# Mutating a nanobody against peptide deformylase

The target was bacterial peptide deformylase: MKYKIRYIGDPVLRKVAEPITEFDDKLKNFAEDLIDVMHVEDGIGLAAPQIGISRQIIAVDASELVENEFPRVFVNPQILEASGEWVVEEGCLSIPGVREEVTRPETILLKFQDVVGESFTQEFSGWLSRILQHEIDHLNGILFVDRISPIRRNLLIAQKAIPEKY

The starting nanobody, numbered sequentially along its chain, was: QVQLQESGGGLVQPGGSLRLSCAASGFTFSNSFMSWVRQAPGEGREWVSSINYDGSYTYYADSVKGRFTIARDNVKNTLYLLMDSLKSDDTAVYYCARFEPFPKKNFSWGQGTQVTVSS

The two are predicted to dock like this:
């Protein structure tokens, strides 16, 4: 495997990722690599920072949940609006052994690009919305444990499930 | 221990109707995204329908839109699939499925219930 999963504590996970400005064959090849790592790890989503690359690209495979979805990448994603509330137990490939309930909007309006730079604005809801929000957080240096109560997070630190500084 | 038990399958003529049920236990049903998936003889699994945790969003494969209705009862921890205008192509074993995407995707499945549509 050309890339390795980066874990909580690695500075790359706390950086704000750089926008993609060149939509060339290198980007297309990287997008394929990101999807491949996601599939090898049995993930439904993966953000480039999780494999050490601080760029604004995420991969998602919602094909088993949403009709006409397929493994693909979202480039330079930006949440424009959000509504509703949904509590979901989340985990992360970058935070092994930790699962916590996280409250997020049910529905988002998302601006994004594909690998050739074409722009879209689309509403997402349900699992696809949740997966996108989780992965987009990685592009902003946010981990799901940042979104749980401080009491729960301090317990995880005390149990050594996550480092004190991350 | 996730347990999902489907029921309500059977033999029906084309154009007929059936209601499938799935009794769920061993997890918090009211926080779960639930799906129906089917498998015809000699075929792979085909996603049919999904419903979010409170039922406010429902999703359908093109092959069943307008004919099937997914529903849930979070008090009884039961998932439903209402099937109308059944066709021979709907013949399959129907599975209730619970999806957990994080950190690695995982599906919990029931034993399935047979639906047979023939004249």

All structures and outcomes here were predicted by computation, and none was measured.

## Design 1: F99L

Phe99, in the binder's CDR3 loop, lay against target Ile44, Leu65 and Trp127. Replacing it with leucine was predicted to be helpful, and this design became the running best. Leu99 kept only the Leu65 contact, but the binder shifted, bringing its CDR2 residues Tyr57 and Tyr59 onto target Val87 and Trp86, respectively. The smaller side chain may have allowed a better overall fit.

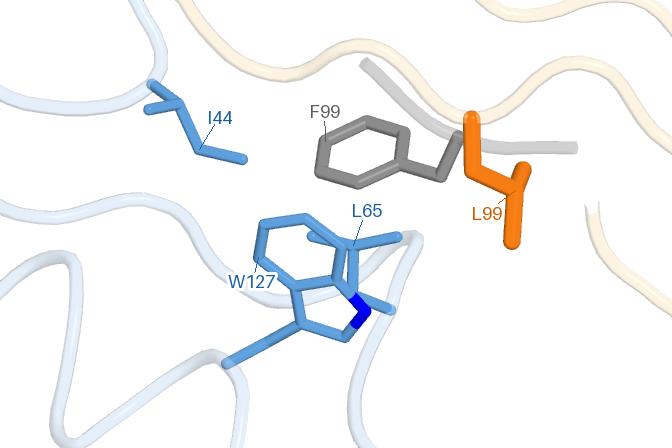
F99L beside target Ile44, Leu65 and Trp127, with the old side chain gray, the new one orange and target residues blue. Each close-up shows one of several predicted models, with close polar atoms joined by dashes; the text goes by what most predictions agree on, which may be fewer bonds.

## Design 2: L99K and F102I

Binder Leu99 touched target Leu65, while binder Phe102 nestled among target Ile44, Glu90, Gly91, Arg130, Ile131 and His134. Mutating both was predicted to be very harmful. No reliable complex emerged. A charge beside a hydrophobic patch, the loss of the ring, or both could have been responsible.

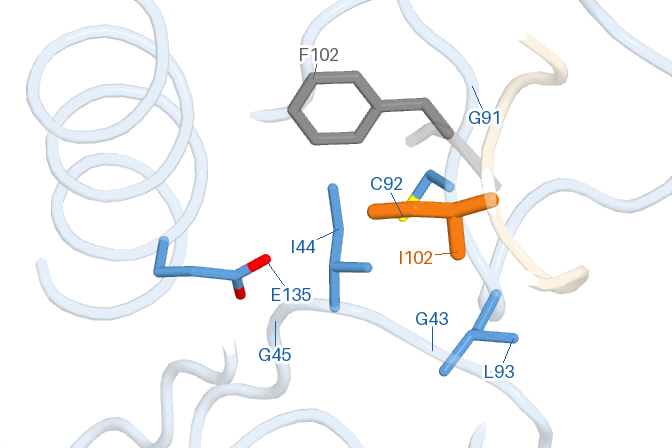
F102I with target Ile44, Gly91, Cys92 and Leu93.

## Design 3: Y59F

In CDR2, Tyr59 rested on target Trp86 and hydrogen-bonded to the target's Val87 backbone. Removing its hydroxyl was predicted to be harmless, and the running best stayed unchanged. Phe59 touched both residues, suggesting that packing could stand in for the hydrogen bond.

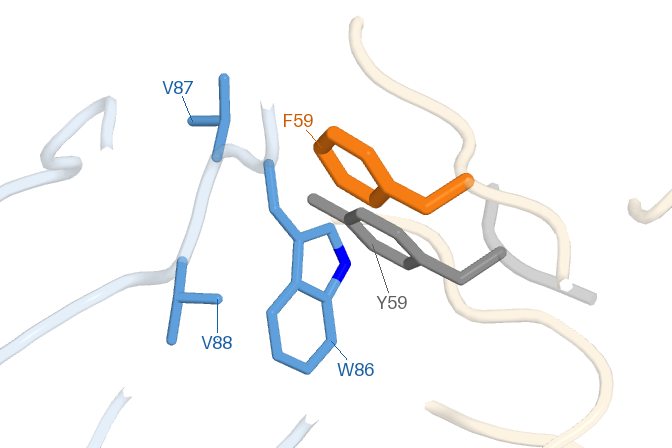
Y59F beside target Trp86, Val87 and Val88.

## Design 4: P101F and P103F

Two CDR3 prolines became phenylalanines: Pro101, which contacted target Ile44 and Trp127, and Pro103, which sat on the target's Gly91–Leu93 loop. The pair was predicted to be severely harmful, and the binder could not be placed with confidence. Two large rings may have crowded the site or distorted CDR3.

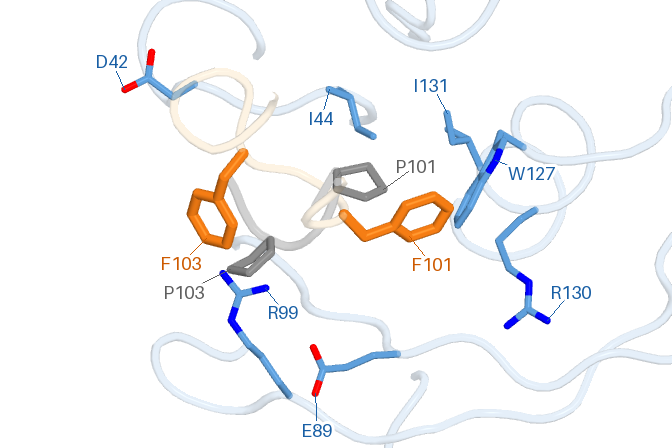
P101F and P103F with target Asp42, Ile44, Arg99 and Trp127.

## Design 5: Y53K and P101V

Tyr53 in CDR2 only grazed target Glu89 and Glu101, whereas binder Pro101 leaned on target Ile44 and Trp127. Together, the mutations were predicted to be helpful, and both entered the running best. Val101 kept the proline's contacts and added target Ile131, while Lys53 just brushed Glu101. Fuller hydrophobic packing or a positive charge near acidic residues could explain the gain, but neither mutation was tested alone.

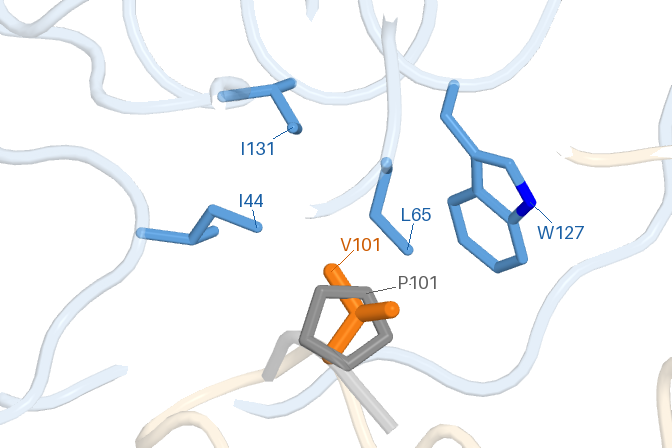
P101V among target Ile44, Leu65, Trp127 and Ile131.

## Design 6: F33I and V101E

Phe33 in CDR1 touched target Trp127, which binder Val101 also contacted along with target Ile44 and Ile131. This combination was predicted to be strongly harmful. It yielded no trustworthy pose. Burying a carboxylate in a hydrophobic patch was a plausible cause, though losing the Phe33 ring may also have mattered.

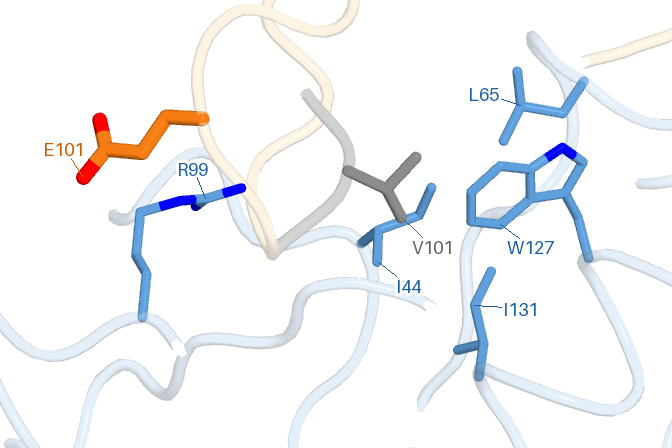
V101E, laid onto the earlier design's pose, near target Ile44, Leu65, Trp127 and Ile131.

## Design 7: K104R and K105Y

In CDR3, Lys104 formed a salt bridge with target Glu41. Its neighbor Lys105 formed another with target Glu64, plus a backbone hydrogen bond with target Asp42. Changing both lysines was predicted to be harmful, and neither mutation was kept. Arg104 preserved its bridge, but Tyr105 traded both polar links for packing against target Ile44, Glu64 and Leu65, probably a poor exchange on this acidic surface.

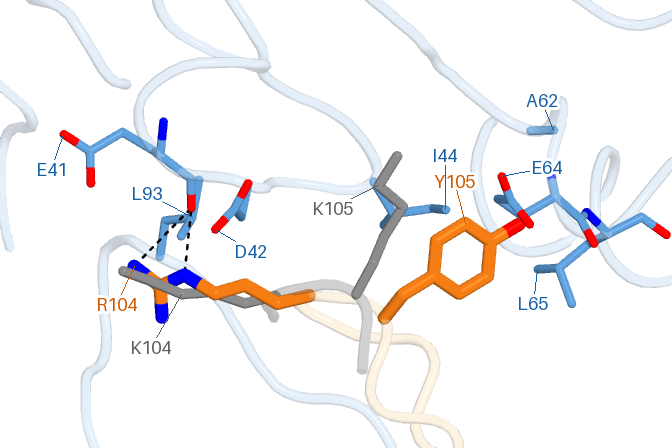
K104R and K105Y near target Glu41, Asp42, Glu64 and Leu65.

## Design 8: K105Y

Binder Lys105, the partner of target Asp42 and Glu64, was next mutated alone. On its own, tyrosine was predicted to be very harmful. It made the same trade as before, and binder Lys104 also lost its salt bridge to target Glu41. Arginine's hold on that bridge may have softened the damage in Design 7.

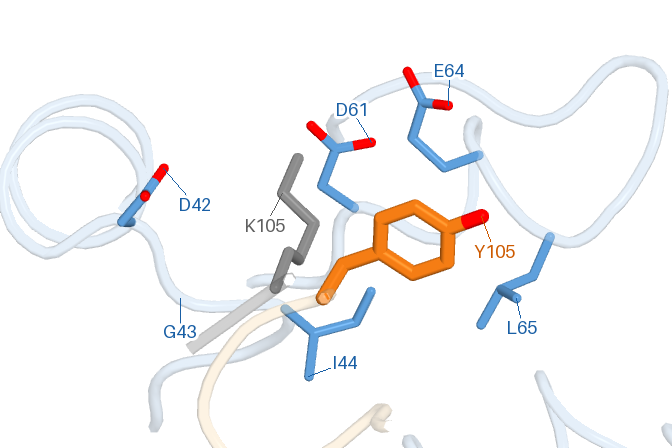
K105Y beside target Asp42, Ile44, Glu64 and Leu65.

## Design 9: E100W

Glu100 in CDR3 had no consistent contact with the target. A tryptophan there was predicted to be highly harmful. Trp100 reached target Glu89 and Arg99, but the contacts of binder Phe102 rearranged, and a salt bridge from framework Lys65 to target Glu106 disappeared. The bulky ring may have disturbed the loop, although the contacts did not clearly explain so large a loss.

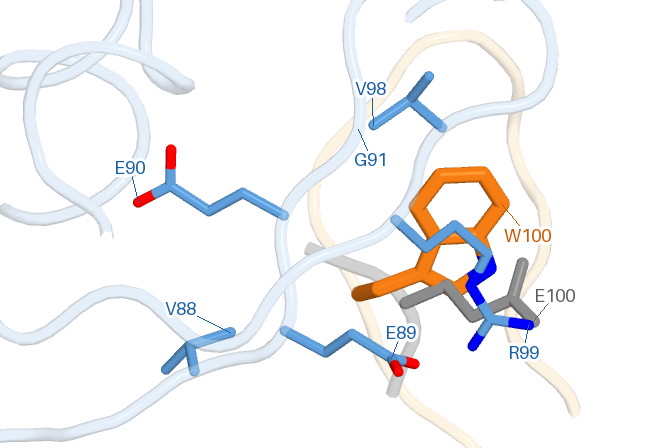
E100W near target Glu89 and Arg99, with the old binder laid onto the new pose.

## Design 10: K104R

Binder Lys104 paired with target Glu41 and lay along target Asp42 and Leu93. Arginine alone was predicted to be harmless, but it did not displace the running best. It retained those contacts and added a hydrogen bond to the Glu41 backbone. Either long, positive side chain apparently served.

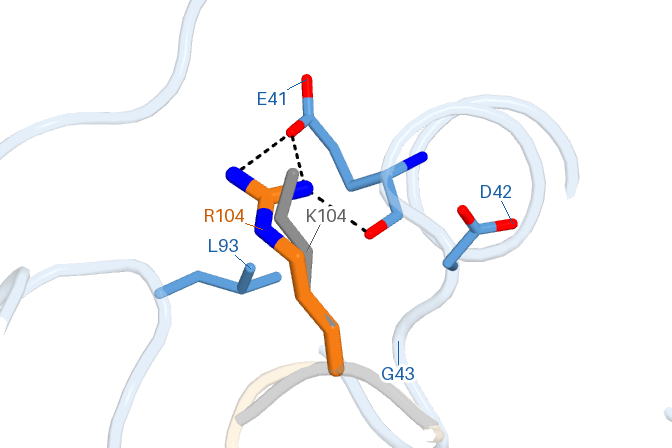
K104R beside target Glu41, Asp42 and Leu93.

## Design 11: P103F

Binder Pro103 fitted against target Gly91, Cys92 and Leu93. Even as a single mutation, phenylalanine was predicted to be very harmful. It touched the same three residues, but neighboring Phe102 lost its contact with target Arg130 and its backbone hydrogen bond to target Arg99. The compact, rigid proline probably helped position its neighbor.

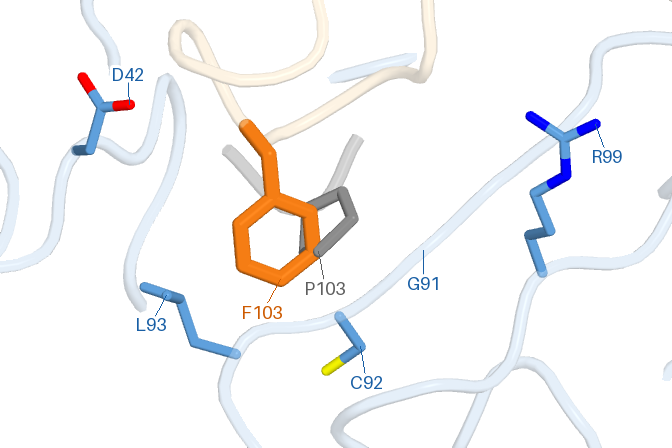
P103F against target Gly91, Cys92 and Leu93.

## Design 12: Y57L and P103E

Binder Tyr57 rested on target Val87, and binder Pro103 on the target's Gly91–Leu93 loop. Replacing the two was predicted to be severely harmful. The binder shifted, Leu57 found no steady partner, and Tyr59 let go of target Trp86 and Val87. Glu103 hydrogen-bonded to target Gln50, His134 and His138 but approached target Glu135. Charge repulsion and the loosened CDR2 may have outweighed the new bonds.

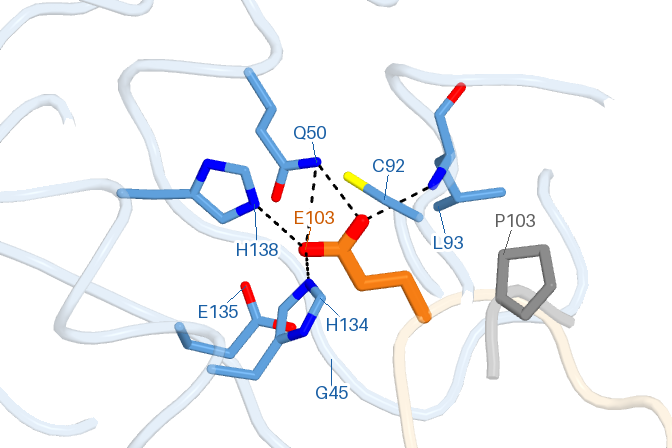
P103E among target Gln50, His134, Glu135 and His138.

## Design 13: F102T

Binder Phe102 occupied a pocket lined by target Glu90, Gly91, Arg130, Ile131 and His134. Threonine in its place was predicted to be very harmful, leaving no dependable pose. A small, polar side chain presumably could not fill the space left by the ring.

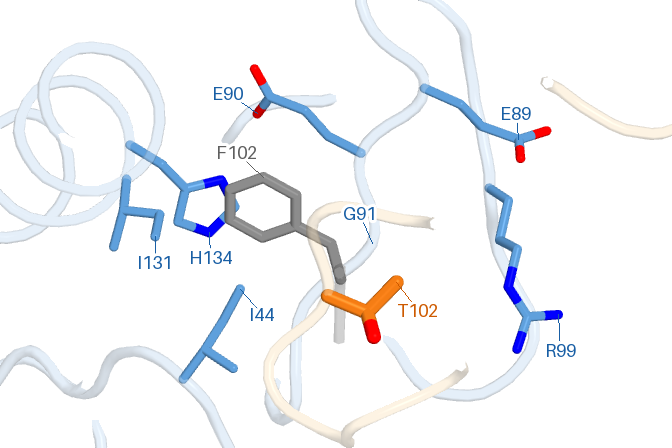
F102T with target Glu90, Gly91, Ile131 and His134.

## Design 14: S50Y and Y59W

In CDR2, Ser50 scarcely reached target Trp127, while Tyr59 engaged target Trp86 and the Val87 backbone. Enlarging both was predicted to be helpful, giving a new running best. Tyr50 skimmed target Trp86–Glu89 and Trp127, and Trp59 stayed on Trp86 without the hydrogen bond. Binder Phe33 moved from Trp127 to target Glu89 and Glu101, and binder Asn52 gained a hydrogen bond to Glu101. Broader coverage of the target's strands may have helped, though the two mutations' shares could not be separated.

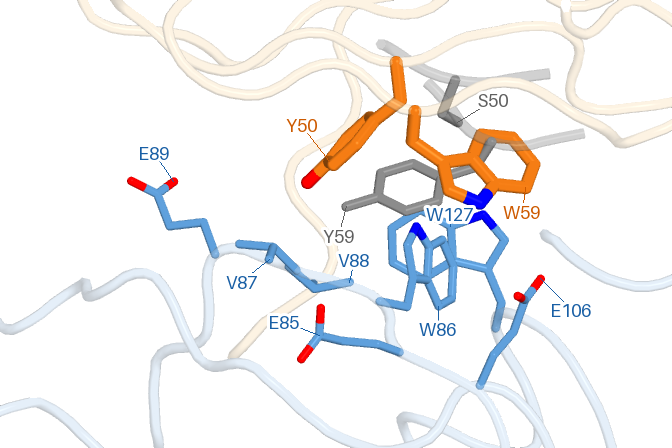
S50Y and Y59W beside target Trp86, Val87, Val88 and Trp127.

## Design 15: N52Y and F102I

Binder Asn52 hydrogen-bonded to target Glu101, and binder Phe102 filled its pocket beside target Ile131 and His134. These mutations were predicted to be strongly harmful, and no convincing complex formed. Losing the Phe102 ring was a likely cause, given Design 13, but N52Y may have contributed.

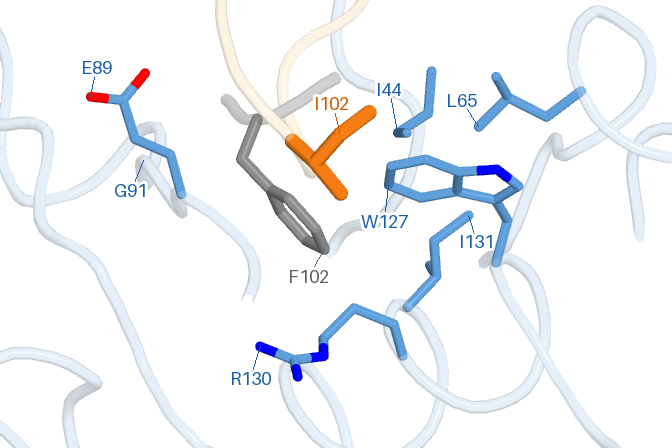
F102I with target Ile44, Gly91, Arg130 and Ile131.

## What the target wants from a binder

The best design overall was Design 14, which carried S50Y, Y53K, Y59W, F99L and P101V. It was predicted to be far better than the starting nanobody, with a confidently modelled interface.

Its sequence was: QVQLQESGGGLVQPGGSLRLSCAASGFTFSNSFMSWVRQAPGEGREWVSYINKDGSYTWYADSVKGRFTIARDNVKNTLYLLMDSLKSDDTAVYYCARLEVFPKKNFSWGQGTQVTVSS

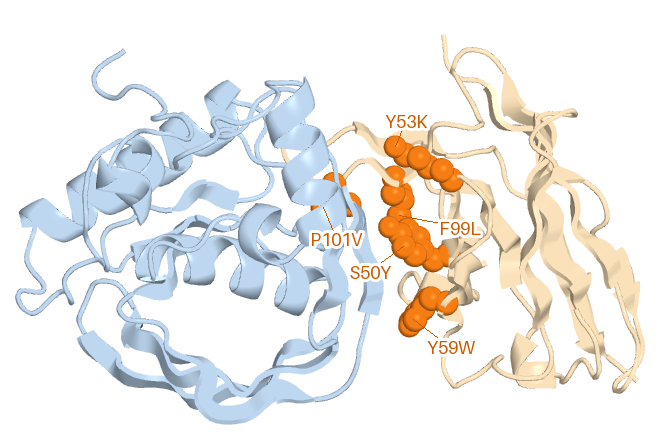
The final complex, with the target pale blue, the binder pale orange and the mutated side chains as orange spheres.

The predictions favored an interface built around the binder's CDR3. Its center was an aromatic Phe102 against target Gly91, Arg130, Ile131 and His134, followed by a compact Pro103. Modest hydrophobic side chains suited binder positions 99 and 101, near the target's Ile44, Leu65 and Trp127 patch. Lysine or arginine at 104 and lysine at 105 complemented the acidic target residues Glu41, Asp42, Asp61 and Glu64.

In CDR2, the predictions favored aromatic residues at 50, 57 and 59 along the target's Trp86 strand. Binder Asn52 and Lys53 ended up paired with target Glu101 and Glu89, respectively, although their individual value was not established.

The predictions argued against shrinking Phe102, replacing Pro103, or putting large aromatics at 100 or 105. Charges at 99 or 101 also fared badly, though only tested alongside other mutations. Extra contacts at one position were no guarantee of improvement when established contacts elsewhere were lost.